The target is a Fur family transcriptional regulator from Clostridium, possibly a single domain of it, and the binder is a 65-residue minibinder that engages it with two helices.

Target sequence: MIMEKILKEHKIKITQGRLILISILSNSENALSVDEINEQLKNRGESLDLSTIYRNLELFTNKGIINKFDLGDGRYNYVINHEEHKHILECAVCHKEVEIDCPMQQVEQLIRNKTGFTLTEDTHLDLKFQGVCKDCTVKKHK

Starting binder sequence: PTDFEKALINLIADLERKIYNLREELKRSGGATAEDLAGRISNYEMAVFLIRMILAKAEAKRRAQ

Predicted starting complex, target first:
């Protein structure tokens, strides 16, 4: 199962509740709130208490399996992280490069949620970001 | 402007209002709450920046046709 593979690759113990949560999130193009996740659980005849849902969502977020976004509705929404959307952040001073999570997934979800539009290949941004790393920020302040 | 461009313009305005409201809340906040608000503000500011770039790309494409 592809969901089992995701959990194994991130060294997470496989449980039925975790498989179902990953399945719900994997089958949705939209980021889901906890209430929406809970409703999907009920539709599948499953029941997890809220603390269990939150604990697993935090685990999945910390492991990089999902992303957590504030979309302006007073609660967090969760969506599967797309690995092919990683971007490079380069230090403008020392030119050190790191991979960062794609900020575009939040933008895509904001646009979809608030306007109904879906970004296409034509409207997607392919950006190389710059900043100043922690070591160079300390030196700059001197 | 296209309907997409108009939607992005309206979305930018809405997000800027949210940033303003969060900054007002930040003035009254401390500790972990202030850190959370600052993080949310930063995320919205990045989103606005990227949405403006998407809008500029759409405008440029429209003018080239």
């Amino acid at each position: 199962m592809i969901m089992e593979k995701i959990l194994k690759e991130h060294k997470i113990k496989i449980t039925q509740g975790r498989l179902i949560l990953i399945s719900i999130l994997s089958n949705s193009e939209n980021a889901l709130s906890v209430d929406e996740i809970n409703e999907q659980l009920k539709n599948r005849g499953e029941s997890l208490d809220l603390s269990t849902i939150y604990r697993n969502l935090e685990l999945f977020t910390n492991k990089g399996i999902i992303n957590k976004f504030d979309l302006g509705d007073g609660r967090y929404n969760y969506v599967i992280n797309h690995e092919e959307h990683k971007h490079i952040l380069e230090c403008a001073v020392c030119h050190k490069e790191v991979e960062i999570d794609c900020p575009m997934q939040q933008v895509e979800q904001l646009i979809r949620n608030k306007t109904g539009f879906t970004l296409t290949e034509d409207t997607h941004l392919d950006l190389k970001f710059q900043g100043v790393c922690k070591d160079c920020t300390v030196k700059k302040h001197k | 402007p296209t309907d997409f461009e108009k939607a992005l313009i309206n979305l930018i305005a809405d997000l800027e209002r949210k940033i303003y409201n969060l900054r007002e809340e930040l003035k009254r906040s401390g500790g972990a709450t202030a850190e959370d608000l600052a993080g949310r503000i930063s995320n919205y500011e990045m989103a606005v920046f990227l949405i403006r770039m998407i809008l500029a790309k759409a405008e440029a494409k429209r003018r080239a046709q």

The site includes a largely hydrophobic surface formed by helical residues from Pro103 to Thr115, loop residues Phe117, Leu119 and Leu125, and strand residue Phe129. A more polar stretch runs from Lys68 to Tyr76. Below, residues numbered up to 65 are the binder's, and higher numbers are the target's.

All structures and outcomes here are computed predictions, untested by experiment. Each variant is compared with the template, the best design so far.

## Variant 1

Phe4Tyr, Leu15Ile and Lys18His, all in helix 1, leave predicted affinity about the same. Tyr4 keeps Phe117 but loses Leu119 and Thr123, while Ile15 and His18 only graze the target. New helix 2 contacts, including Met46 against Phe129, may compensate. The starting design remains the template.

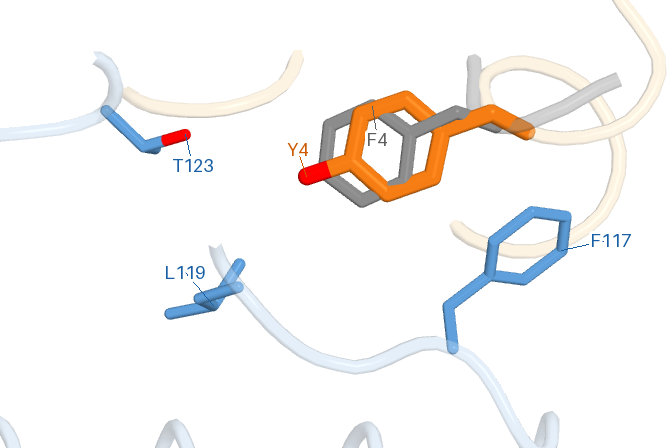
Phe4Tyr beside Phe117, Leu119 and Thr123, with the old side chain gray, the new one orange and target residues blue. In every panel, a dashed line is a polar contact in that particular model; a bond that most other predictions lack is treated as absent in the text.

## Variant 2

With Asp3Phe and Phe4Ile in helix 1, the design scores below the template. No reliable pose emerges. Asp3 is marginal in the template, so losing the Phe4 ring against Phe117, Leu119 and Thr123 is a plausible cause.

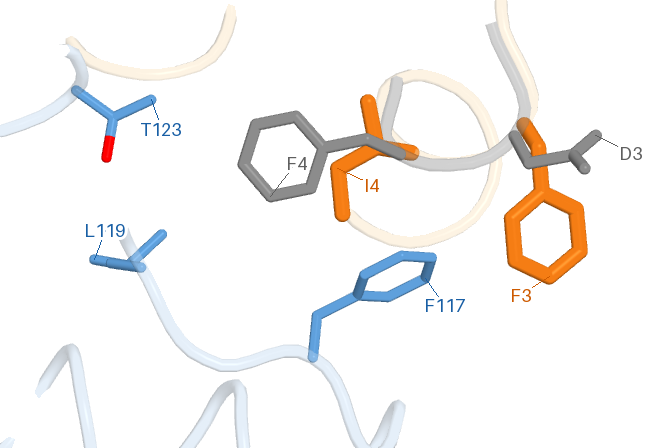
Phe4Ile and Asp3Phe near Phe117, Leu119 and Thr123.

## Variant 3

Leu11Tyr, Lys18Tyr and Ile54Lys give what is expected to be a much weaker binder. Its placement is uncertain. Tyrosine may crowd the space Leu11 fills against Ile111, Lys114 and Thr115, and Lys54 would bring a charge to Leu119 and Leu125.

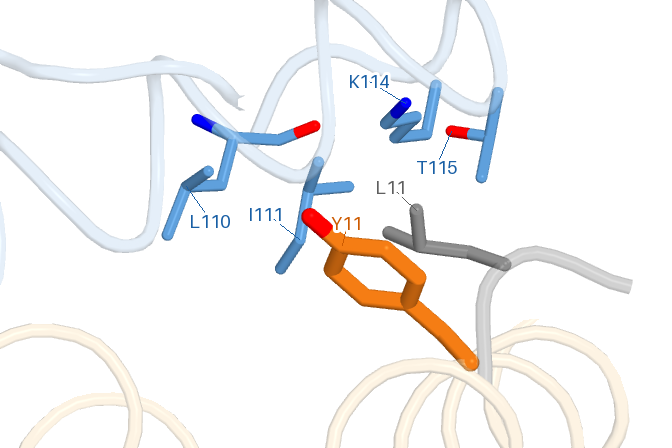
Leu11Tyr with Leu110, Ile111, Lys114 and Thr115.

## Variant 4

Predicted affinity decreases with Asp36Ile and Tyr44Ala in helix 2. Asp36 had hydrogen bonded to Tyr76, and Tyr44 to Asp70 and the Gly72 backbone. Neither replacement holds a contact, which probably loosens the grip on the polar stretch.

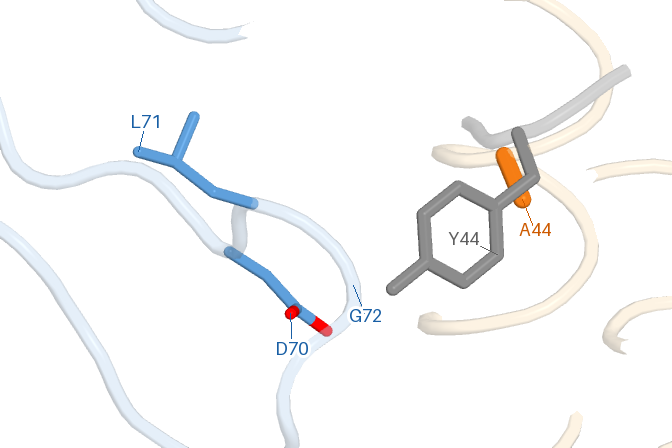
Tyr44Ala beside Asp70, Leu71 and Gly72.

## Variant 5

The combination of Asp3Glu, Asp36Asn and Tyr44Pro is far inferior by the score. The model cannot dock it with confidence. Proline removes the Tyr44 hydrogen bonds and, lacking a backbone NH, may also distort helix 2.

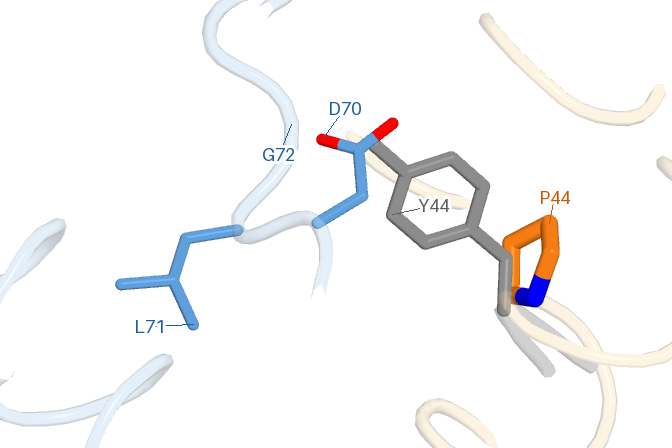
Tyr44Pro beside Asp70, Leu71 and Gly72.

## Variant 6

Leu22Tyr in helix 1 and Ala47Ser in helix 2 raise predicted affinity. Leu22 had no lasting contact, whereas the longer Tyr22 hydrogen bonds to Asp70. Ser47, like alanine, only brushes the target helix. Arg40 gains contacts with Gly74 and Tyr76, and Tyr44 with the Asp70 backbone, suggesting a better-anchored polar stretch. Both mutations enter the template.

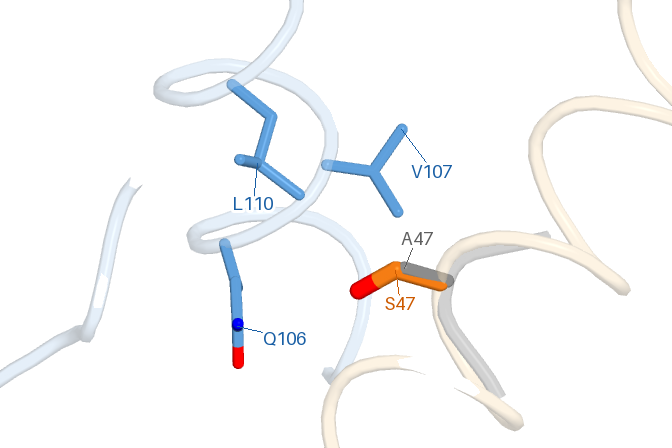
Ala47Ser facing Gln106, Val107 and Leu110.

## Variant 7

A design with Phe4Tyr, Arg40Tyr and Tyr44Leu scores far below the template. Tyr40 still lies against Tyr76 but gives up arginine's salt bridge to Asp70 and its hydrogen bonds. Leu44 loses hold of the target. Since Phe4Tyr was tolerated in variant 1, the helix 2 mutations are the likelier cause.

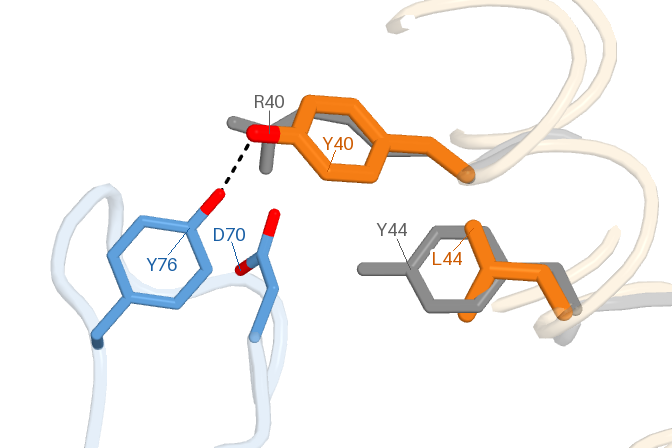
Arg40Tyr and Tyr44Leu near Asp70 and Tyr76, with the old binder overlaid on the new pose.

## Variant 8

Phe4Ile, Leu50Tyr and Lys57Ile yield a binder expected to be weaker. In helix 2, Tyr50 reaches further than leucine, hydrogen bonding to His87 and touching Phe129. However, Ile4 loses Leu119, Ile57 cannot make lysine's hydrogen bonds to the Asp122 and His124 backbone, and the Lys61 salt bridge to Asp122 disappears. These losses may outweigh the gains.

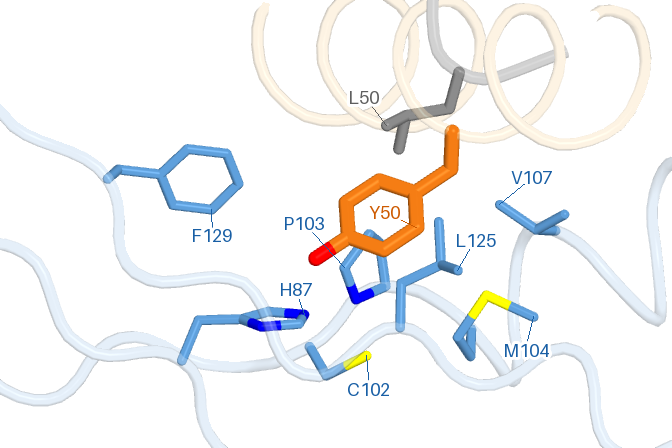
Leu50Tyr among His87, Pro103, Met104, Val107, Leu125 and Phe129.

## Variant 9

Predicted affinity falls sharply with Leu8Tyr, Lys18Phe and Asp36Glu. No dependable complex is modelled. Larger side chains may disrupt the fit of Leu8 on Ile111, Lys18 on Gly72 or Asp36 at Tyr76, but their effects cannot be separated.

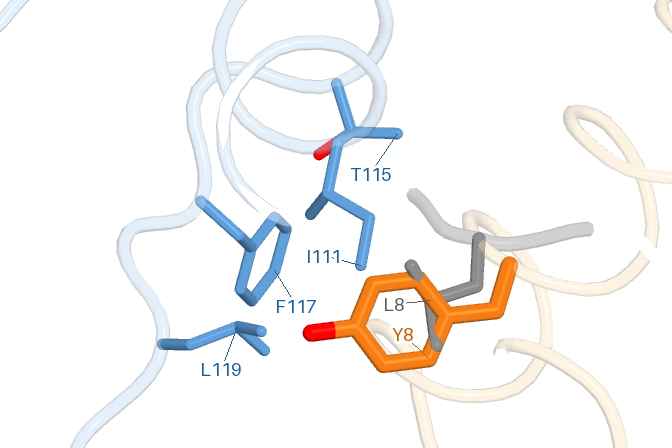
Leu8Tyr near Ile111, Thr115, Phe117 and Leu119.

## Variant 10

Tyr44Lys and Ile54Asn, both in helix 2, make the design far inferior by the score. The pose is unresolved. Lysine could in principle pair with Asp70 but lacks the ring that rested there, and polar asparagine is a poor match for Leu119 and Leu125.

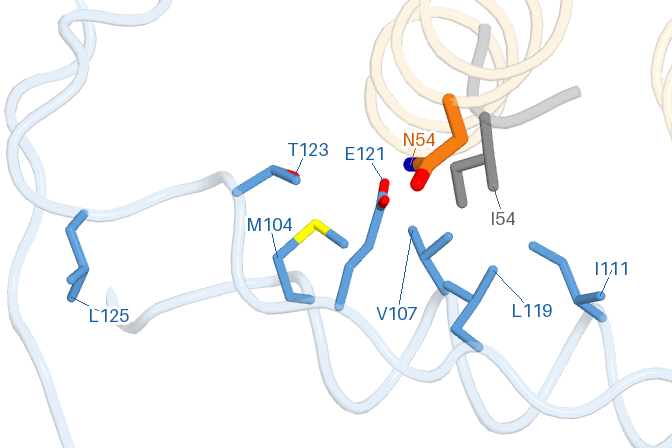
Ile54Asn with Val107, Ile111, Leu119 and Leu125.

## Variant 11

With Phe4Ile, Tyr22Asn and Leu50Phe, a much weaker binder is expected. The short Asn22 loses the bond to Asp70, and the Arg40 and Tyr44 contacts gained in variant 6 vanish too. Phe50 picks up Phe129 but leaves Val107 and Leu127, so its bulk may shift helix 2.

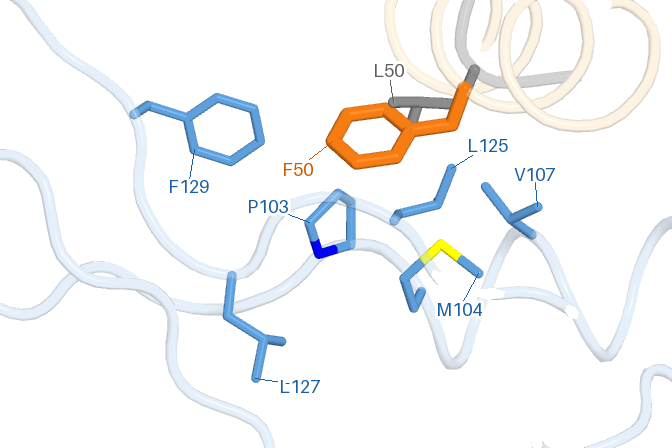
Leu50Phe among Pro103, Met104, Val107, Leu125, Leu127 and Phe129.

## Variant 12

Phe4Ile, Lys18Gln and Arg40His together score well below the template, by a large margin. Gln18 hydrogen bonds to the Gly72 backbone and His40 to Asp70. Yet histidine, shorter and mostly uncharged, lacks arginine's salt bridge and bond to Gly74, which may matter more. Ile4 again misses Leu119.

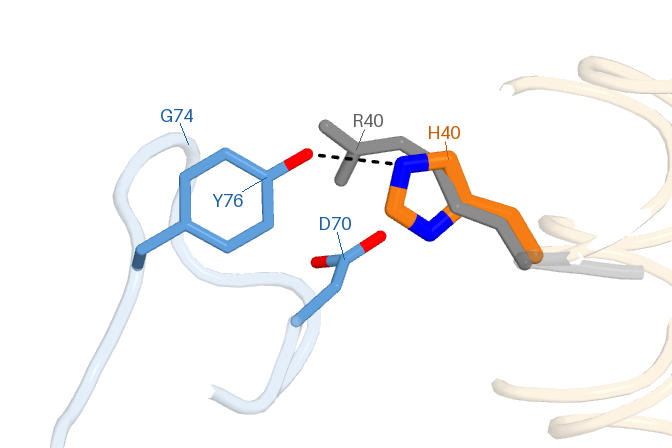
Arg40His beside Asp70, Gly74 and Tyr76.

## Variant 13

Ala7Arg, Arg40Lys and Met53Leu lower predicted affinity. Arg7 in helix 1 adds a hydrogen bond to the Thr115 backbone, and Leu53 keeps Leu125. Lys40 preserves the Asp70 salt bridge but loses Gly74 and Tyr76, suggesting that charge alone cannot replace arginine's broad, hydrogen-bonding head.

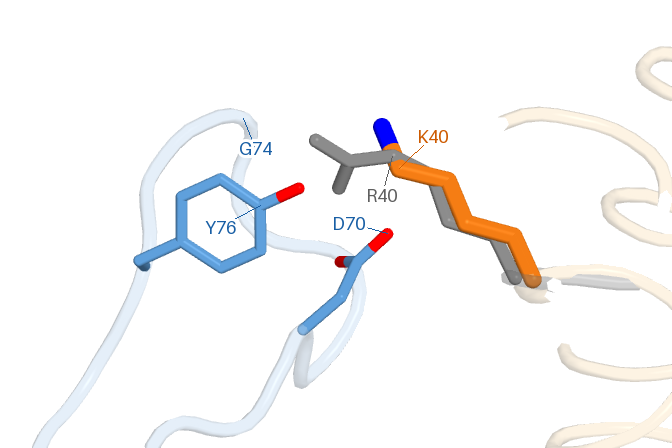
Arg40Lys beside Asp70, Gly74 and Tyr76.

## Variant 14

The helix 2 mutations Thr33Arg, Asn43Gln and Leu50Ala give what is expected to be a stronger binder. Position 33 has no stable contact before or after. Where Asn43 merely skimmed Gln106, the longer Gln43 rests on it and hydrogen bonds to the Lys68 backbone. Ala50 surrenders most of leucine's hydrophobic packing, but Met46 now meets Pro103 and Ser47 bonds to Gln106, perhaps because the helix reseats. All three are carried forward.

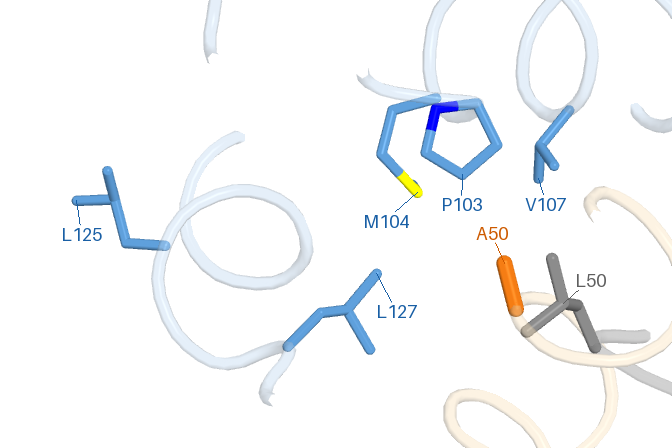
Leu50Ala facing Pro103, Met104, Val107, Leu125 and Leu127.

## Variant 15

Adding Asp3Glu, Gly39Leu and Tyr44Phe produces a design superior by the score. Glu3 stays peripheral. Leu39 lightly touches Lys68 and Tyr76 and may stabilize helix 2 better than glycine. Phe44 loses tyrosine's hydrogen bonds but keeps its ring on Asp70, suggesting the hydroxyl is dispensable. Gln43 gains Phe69 while Phe4 loses Leu119, and the contacts do not clearly explain the improvement. This becomes the template.

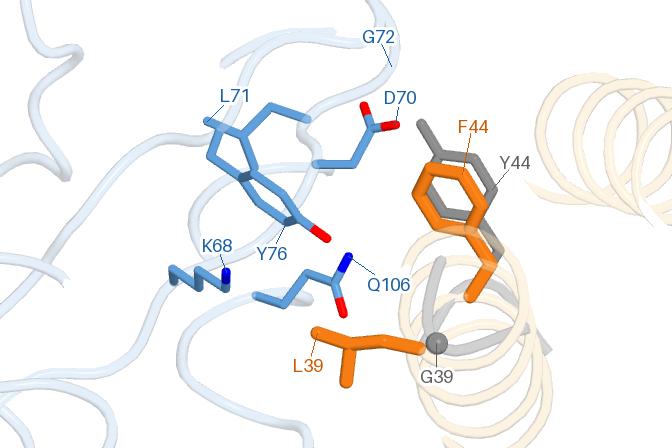
Tyr44Phe and Gly39Leu near Lys68, Asp70, Gly72 and Tyr76.

## Variant 16

Leu11Phe and Leu15His in helix 1 bring a large decrease in predicted affinity. Phe11 retains Leu110, Ile111 and Lys114, while the more polar His15 nearly loses Leu110. The contact changes are modest for such a drop, though the ring at 11 may fit poorly.

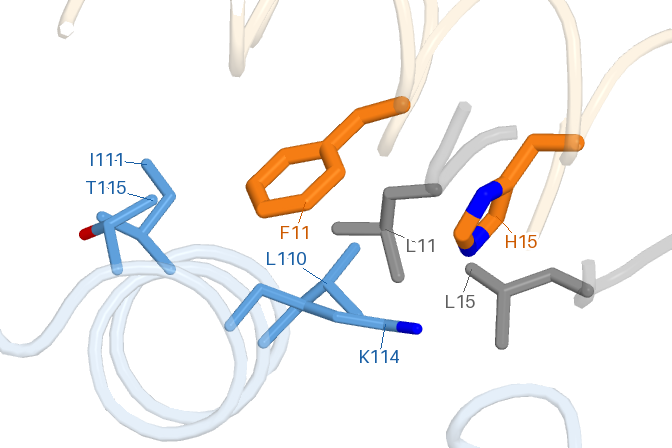
Leu11Phe and Leu15His against Leu110, Ile111, Lys114 and Thr115.

## Variant 17

With Phe4Leu, Phe44Trp and Met46Lys, the design is inferior by the score. Leu4 keeps Phe117, and Trp44 adds a bond to the Asp70 backbone. Lys46 trades methionine's Pro103 contact for Ile100. Lys18 also loses its bond to Gly72 and Gln43 leaves Phe69, possibly displaced by the larger ring.

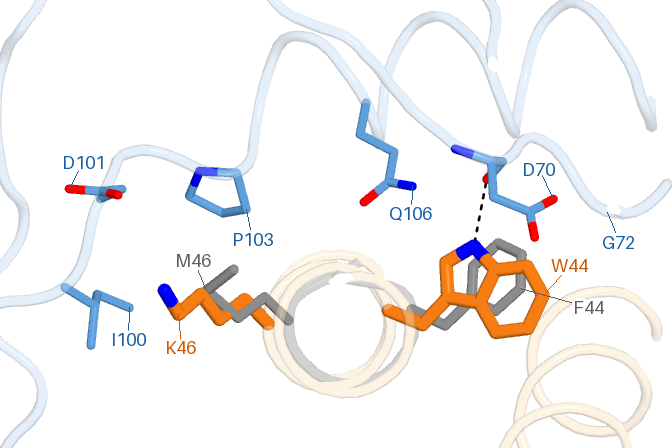
Phe44Trp and Met46Lys near Asp70, Gly72, Ile100 and Pro103.

## Variant 18

Ala7Pro, Leu8Ile and Met46Glu are expected to weaken binding. Packing on Thr115, Ile111 and Pro103, respectively, gives way to glancing contacts. Proline may bend helix 1, and Glu46 places a negative charge near Asp101.

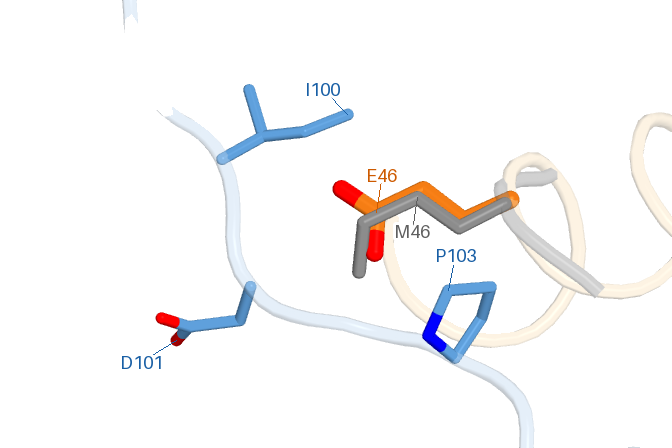
Met46Glu beside Ile100, Asp101 and Pro103.

## Variant 19

Gln43Met, Phe44Leu and Phe49Tyr in helix 2 score far below the template. Met43 moves to Tyr76, losing the Lys68 hydrogen bond and Phe69 contact, and Leu44 only grazes Asp70. Ser47 also loses its bond to Gln106. Tyr49 keeps Phe129, so positions 43 and 44 seem more likely responsible.

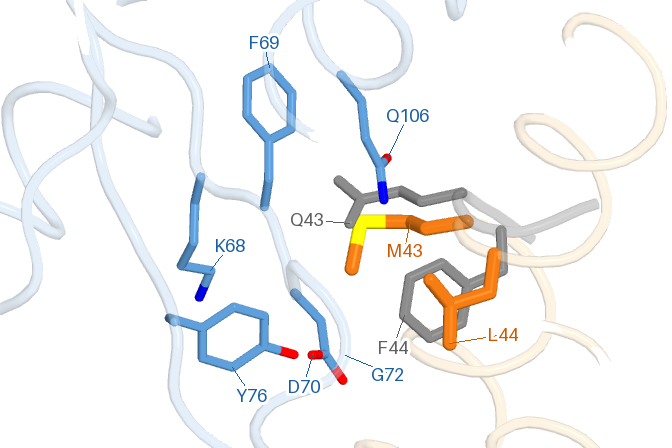
Gln43Met and Phe44Leu near Lys68, Phe69, Asp70, Tyr76 and Gln106.

## The resulting design

Variant 15 is the best overall, scoring far above the start with a confidently modelled interface. It carries Asp3Glu, Leu22Tyr, Thr33Arg, Gly39Leu, Asn43Gln, Tyr44Phe, Ala47Ser and Leu50Ala.

Final binder sequence: PTEFEKALINLIADLERKIYNYREELKRSGGARAEDLALRISQFEMSVFAIRMILAKAEAKRRAQ

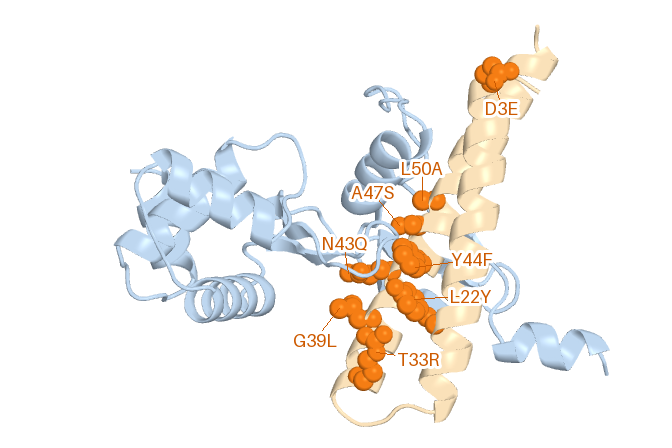
The final complex, with the target pale blue, the binder pale orange and side chains differing from the start as orange spheres.

## What this target wants

Because mutations came in groups, these preferences are inferences. At the polar stretch, the predictions favor Arg40, which bridges Asp70, Gly74 and Tyr76, supported by Tyr22 bonding to Asp70 and Asp36 to Tyr76. They also favor Gln43 reaching the Lys68 backbone and a ring at 44, with phenylalanine sufficient. Small, polar Ser47 suits Gln106.

On the hydrophobic surface, the predictions favor an aromatic residue at 4 against Phe117, leucines at 8, 11 and 15 along the target helix, Met46 on Pro103, and Ile54 on Leu119 and Leu125. Position 50 can be as small as alanine.

They disfavor replacing Arg40, even with lysine, and removing the ring at 44. Designs also fare worse with aromatics at 8, 11 or 50, a charge at 46, a polar or charged residue at 54, or proline within either helix.